Interviewer: The target is an HTH domain protein from Halobacteria: MSELTRETEREILEILIAESPLGVMEIAKTAERHPITVDQTCARLHEKGYIHSRGRGRYEVTENGVRQI

The starting design is a 94-residue minibinder: SEEEAAEAQAARELPGISPREQVLGLLRIILELPGGQVDVAKQLLRTTGKNVRRADPKYAKVADELIRLADSGANAKEIMRAAARIIEEALRIQ

Co-folded model of the target and the binder:
Amino acid sequence: MSELTRETEREILEILIAESPLGVMEIAKTAERHPITVDQTCARLHEKGYIHSRGRGRYEVTENGVRQI
Amino acid sequence: SEEEAAEAQAARELPGISPREQVLGLLRIILELPGGQVDVAKQLLRTTGKNVRRADPKYAKVADELIRLADSGANAKEIMRAAARIIEEALRIQ
């Protein structure tokens, strides 16, 4: 896993800890990342159990996700 | 301009994501966009189309269809329907 990938994952987790639930477009605006980058990063975080879907394309951080920060 | 900034961002970020993942992400985002965000949808179609075309010749036809849709006069409902059809075709590429 590249350092950039880990950096993006951390950025998104920090955003969601502060402001969840958020959708991909809201996260992308705050992170200043392309929405596709955010979508793919969220998919990885979801697979790892660090975020979960709140419906309507929004995500919320899990307890395991919080522990990563 | 905003379009130039968006294209530069896509050119920096999207090459690291496989064409299939880009197309899946595009679908997820477009399906959840609030109504009336036609310009946002068109920008996403255009930037994703250009990048998958560059990344893999097998996506050239699908990429051109996405870009043509973005450059059309289509309204929000037409974009959603057409993009979904094009992306379903793209997901069948091996």

What does the site look like?

Designer: The target's helices supply Val24, Met25, Pro35, Ile36, Thr37, Asp39, Gln40 and Ala43, and its loops supply Glu32, Arg33, His34, Arg56 and Gly57. Every structure and outcome here is a computed prediction, not a laboratory measurement.

Interviewer: What happens to the binder with L14Y+I29N+E32D?

Designer: This step is expected to hurt badly. Originally, Leu14 in helix 1 rests on target His34 and Ile36. In helix 2, Ile29 covers target Val24, Met25, Pro35 and Ile36, while Glu32 meets target Arg56 and Gly57. The variant cannot be placed reliably. Polar asparagine may suit that hydrophobic patch poorly, but the replacements' effects cannot be separated.

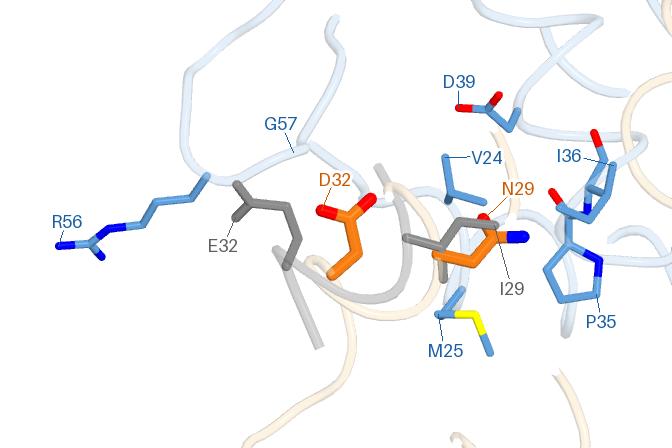
I29N and E32D overlaid on the earlier pose near target Met25, Ile36 and Arg56, with old side chains gray, new ones orange and target residues blue. These views use one predicted model apiece and draw its polar contacts as dashes; the text goes by what most predictions agree on, which may be fewer bonds.

Interviewer: And E13Y alone?

Designer: The modelled interaction gets much weaker. Binder Glu13, in helix 1, lies against target Arg33 and His34, hydrogen bonding to the His34 backbone and Thr37. Tyrosine leaves no dependable pose, perhaps because its bulky ring cannot reproduce the carboxylate's bonds.

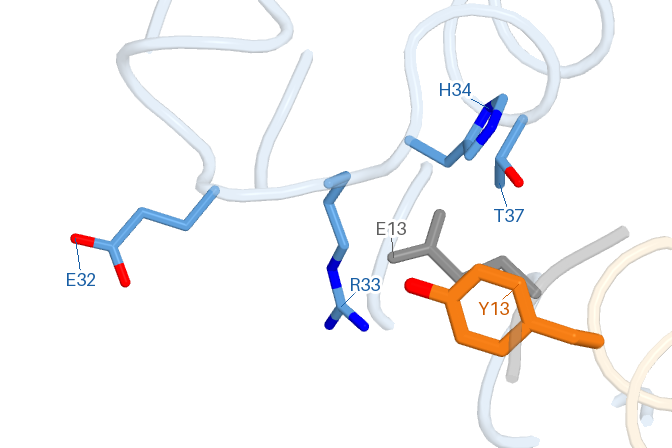
E13Y beside target Arg33, His34 and Thr37.

Interviewer: How about A10F+E32D+L44I?

Designer: That is also expected to hurt greatly. Binder Ala10 only grazes target His34, and Leu44, in helix 3, sits on target Pro35. The new contacts are uncertain. Crowding by phenylalanine, isoleucine's different branching or the shorter aspartate could each contribute.

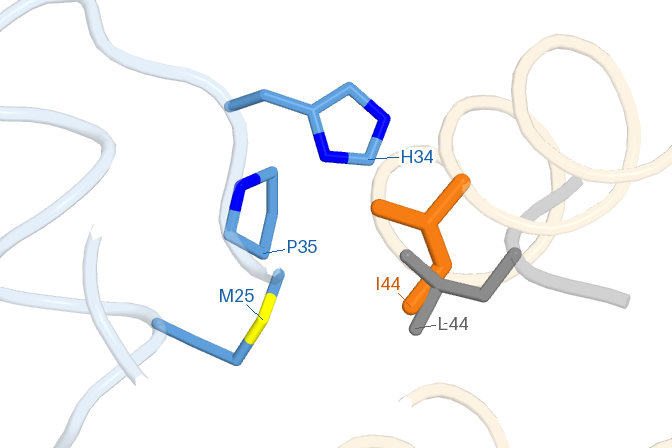
L44I near target Met25, His34 and Pro35.

Interviewer: What does L44F do?

Designer: It makes the modelled interaction far weaker. Beyond target Pro35, the ring reaches Met25, Ala28 and Lys29, and binder Leu26, Val40 and Thr48 gain contacts too. However, binder Gln9 stops packing against target Arg33 and His34, and Glu13 loses its bond to target Thr37. The extra bulk seems to shift the binder at helix 1's expense.

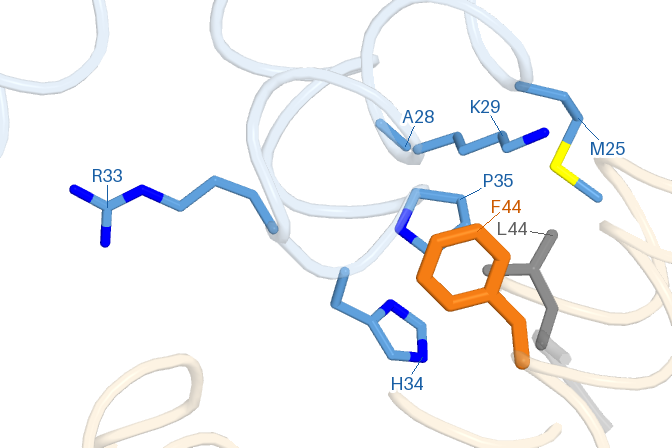
L44F with the old binder overlaid on the new pose, near target Met25, Ala28, Lys29 and Pro35.

Interviewer: And L14N?

Designer: Predicted binding weakens sharply, with no trustworthy placement. Asparagine is near leucine in size but polar, so the likely cost is the hydrophobic cover over target His34 and Ile36.

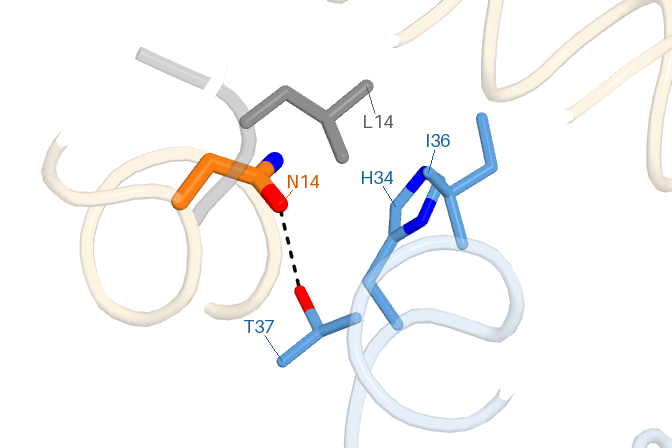
L14N beside target His34, Ile36 and Thr37.

Interviewer: What comes of E13Q+R28H+E32L?

Designer: It is expected to hurt severely. Binder Arg28, in helix 2, forms a salt bridge with target Asp39, which shorter, mostly neutral histidine would struggle to keep. Glutamine also removes the charge from binder Glu13. Without a reliable pose, both explanations remain inferences.

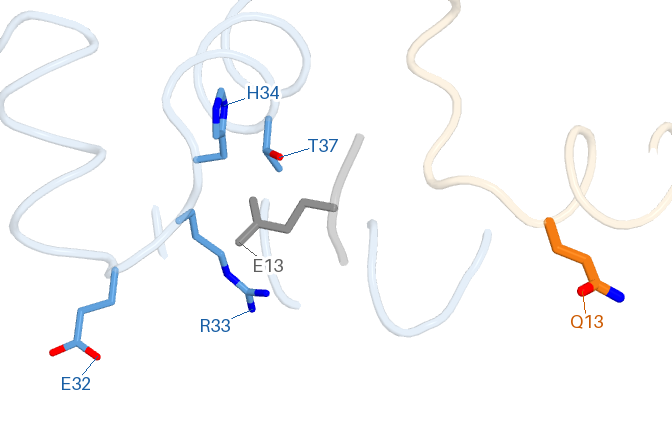
E13Q overlaid on the earlier pose near target Arg33, His34 and Thr37.

Interviewer: What about E32Q by itself?

Designer: The modelled interaction is essentially unchanged. Glutamine keeps the contact with target Gly57 and loses Arg56, suggesting that neither that lost contact nor the negative charge contributes much. The starting design remains the baseline.

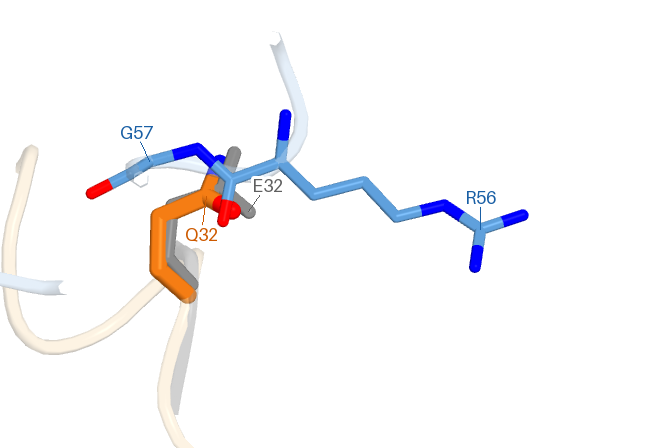
E32Q beside target Arg56 and Gly57.

Interviewer: How does I17F+G25Q+E32D fare?

Designer: The computed interaction gets much weaker, and the pose is unresolved. Binder Ile17, in a loop, touches target Ile36 and Gln40, while Gly25 in helix 2 just brushes target Ile36, Asp39 and Gln40. Larger residues might crowd this area, though no single replacement can be blamed.

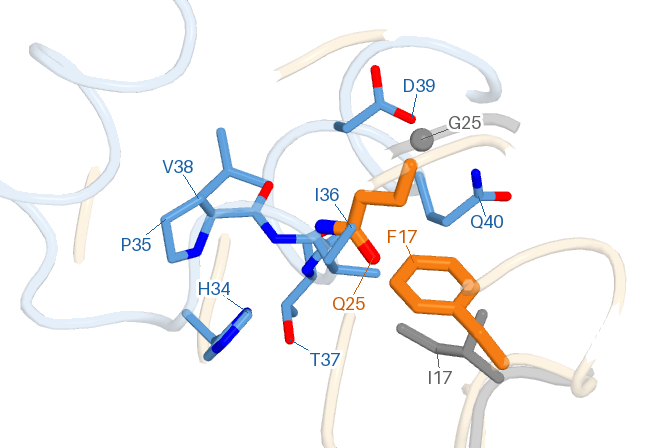
I17F and G25Q overlaid on the earlier pose near target Ile36, Asp39 and Gln40.

Interviewer: And I17L+I29Q+L44Q?

Designer: This step is expected to hurt a great deal, and it yields no credible arrangement. Binder Ile29 and Leu44 both contact target Pro35, so making them polar plausibly spoils the hydrophobic packing. The share due to I17L is unknown.

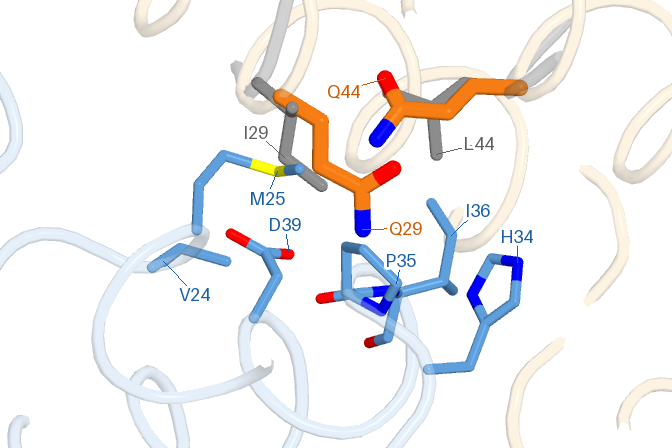
I29Q and L44Q overlaid on the earlier pose near target Val24, Met25, Pro35 and Ile36.

Interviewer: What does G25S do?

Designer: It is expected to help. Where glycine hardly reaches the target, serine packs against Ile36 and Asp39 and hydrogen bonds to Asp39 and Gln40. Its small side chain apparently fits the gap and brings a hydroxyl to polar partners. G25S joins the baseline.

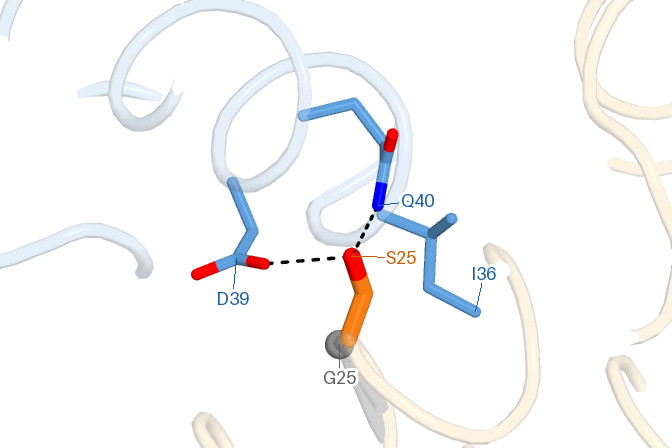
G25S beside target Ile36, Asp39 and Gln40.

Interviewer: On that baseline, what about E32N+P34E+T47S?

Designer: Predicted binding stays about level. Binder Asn32 retains target Arg56 and Gly57, adding a hydrogen bond to the Gly57 backbone, and binder Arg28 gains packing against target Asp39. Binder loop position 34 has no lasting contact either way, and Ser47 loses threonine's faint touch on target His34. The added contacts bring no clear benefit, and these replacements are not kept.

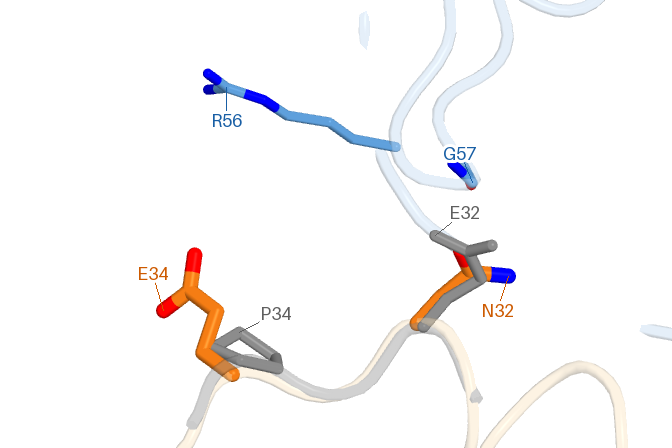
E32N and P34E with target Arg56 and Gly57.

Interviewer: And E13W+E21W+E32I?

Designer: The modelled interaction becomes far weaker, leaving the new contacts unknown. Binder Glu21, in helix 2, has a backbone hydrogen bond with target Gln40. Tryptophan might crowd that spot, but E13Y already suggests that a ring at position 13 could be enough.

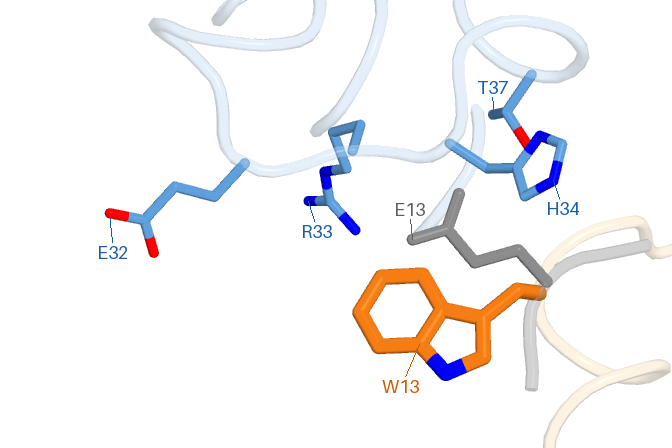
E13W near target Arg33, His34 and Thr37.

Interviewer: How about E13A+E21R+R28V?

Designer: That is expected to hurt heavily, and no clear pose emerges. Alanine cannot make binder Glu13's side-chain hydrogen bonds, valine cannot form a salt bridge with target Asp39, and E21R reverses a charge. Any of these could matter.

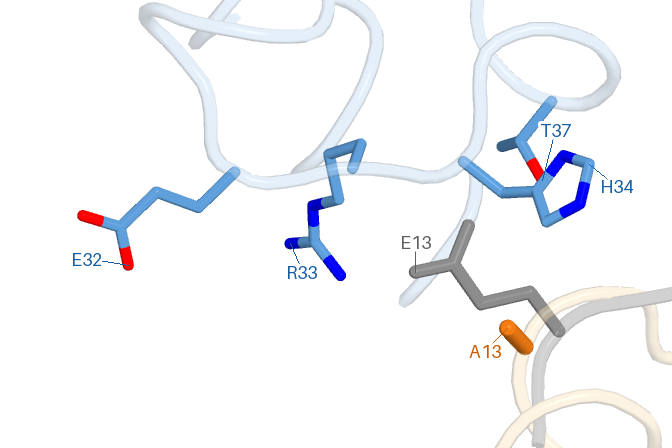
E13A near target Arg33, His34 and Thr37.

Interviewer: What follows from L14A+E21D+R28W?

Designer: A much weaker modelled interaction, with uncertain geometry. Alanine probably covers target His34 and Ile36 less well than leucine, and tryptophan lacks arginine's charge for target Asp39. The effect of shortening binder Glu21 is not isolated.

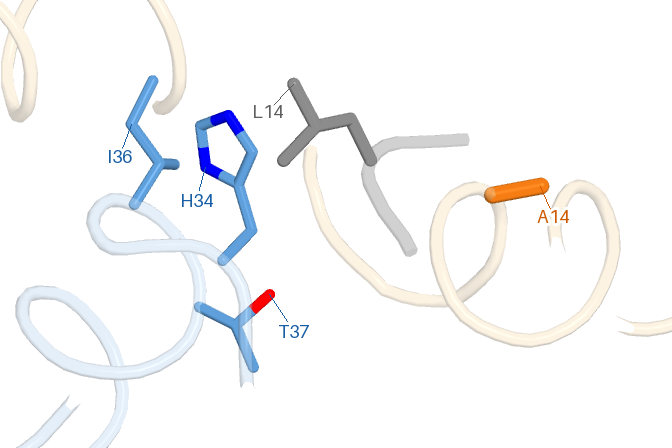
L14A overlaid on the earlier pose near target His34, Ile36 and Thr37.

Interviewer: And E32L alone?

Designer: It is expected to make little difference, and the baseline stands. Like glutamine, leucine keeps target Gly57 and drops Arg56. This tolerance suggests that the loss with E13Q+R28H+E32L comes mainly from the other replacements.

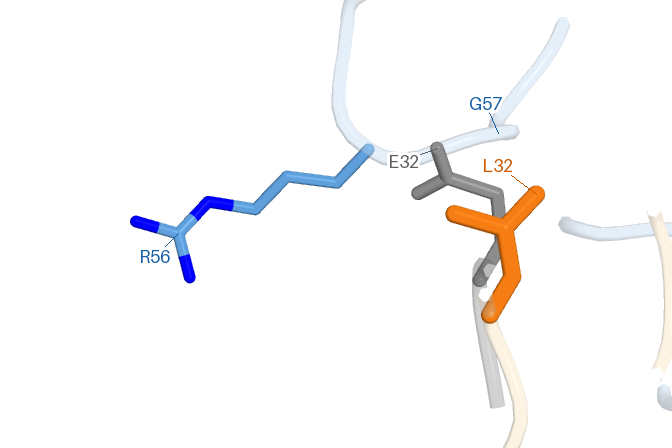
E32L beside target Arg56 and Gly57.

Interviewer: What happens with A6M+E13K+Q22F?

Designer: The computed interaction weakens greatly, and the binder has no convincing placement. In the baseline, Ala6 makes no consistent contact and Gln22 only skims target Ile36. Putting positive lysine near target Arg33 is a plausible cause, though the added bulk elsewhere may contribute.

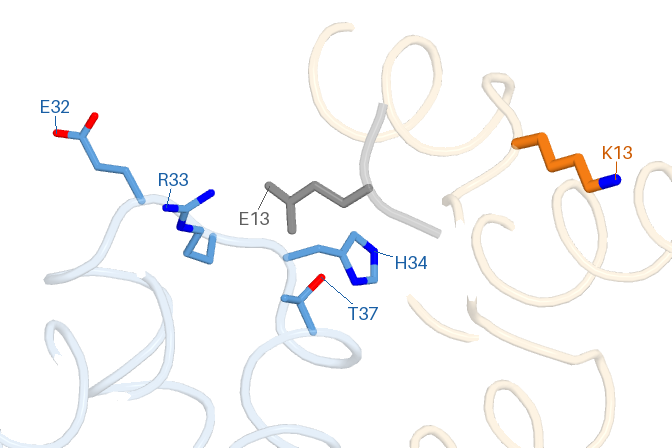
E13K overlaid on the earlier pose near target Arg33, His34 and Thr37.

Interviewer: What about Q9H?

Designer: It is expected to hurt. Binder Gln9, in helix 1, hydrogen bonds to the backbone of target Glu32 and leans on Arg33 and His34. Histidine holds none of these. Binder Glu13 also loses target Arg33 and its bonds to His34 and Thr37, so Gln9 may help position it. Extra packing of binder Arg28 against target Asp39 does not compensate.

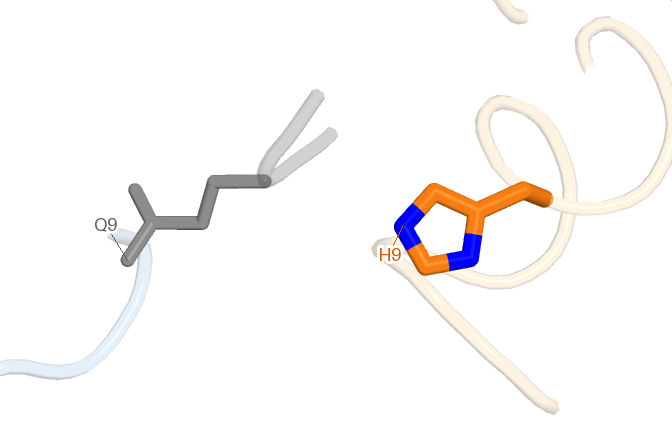
Q9H with the old binder overlaid on the new pose.

Interviewer: And A6L+E32N+D71N?

Designer: The modelled interaction gets stronger, and all three enter the baseline. Leu6, in helix 1, reaches target His34 and Pro35, which alanine does not. Binder Asn32 touches only target Gly57, position 71 in helix 4 stays out of steady contact, and binder Ile17 loses target Ile36. Leucine's added packing is a possible explanation, but no variant isolates it.

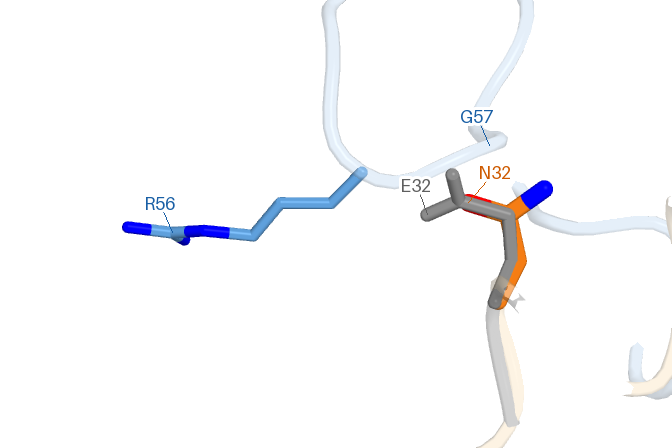
E32N beside target Arg56 and Gly57.

Interviewer: Which design comes out best overall?

Designer: The one carrying A6L+G25S+E32N+D71N, with a confidently modelled interface and a far stronger predicted interaction than the start: SEEEALEAQAARELPGISPREQVLSLLRIILNLPGGQVDVAKQLLRTTGKNVRRADPKYAKVADELIRLANSGANAKEIMRAAARIIEEALRIQ

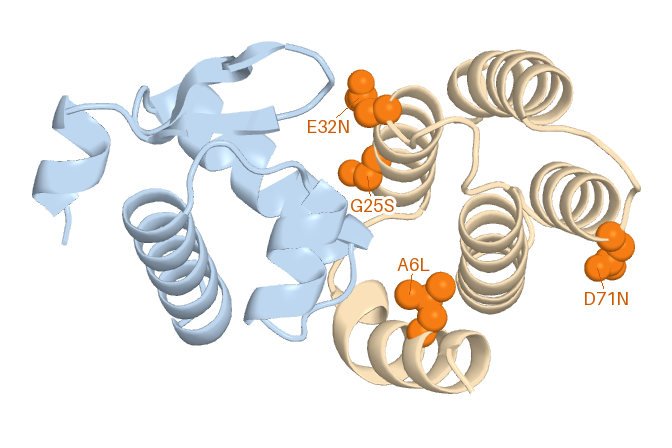
The final complex, with the target pale blue, the binder pale orange and side chains changed from the start as orange spheres.

Interviewer: So what does this target want from a binder?

Designer: The predictions favor aliphatic side chains over the patch formed by target Val24, Met25, His34, Pro35 and Ile36. Binder Leu14, Ile29 and Leu44 provide them, joined by Leu6 and Leu33.

Around that patch, they favor well-fitted polar groups: binder Glu13 for the target's His34 backbone and Thr37, binder Gln9 alongside it, Arg28 for target Asp39, Glu21 for target Gln40, and a small Ser25 bonding to both Asp39 and Gln40. Binder position 32 is more forgiving, accepting glutamate, glutamine, leucine or asparagine.

They disfavor tyrosine at binder position 13, histidine at 9, asparagine at 14 and phenylalanine at 44. Replacing Arg28 or Ile29 also looks risky, though that evidence comes only from combined replacements. Avoid adding bulk that gains new contacts at the cost of those made by helix 1.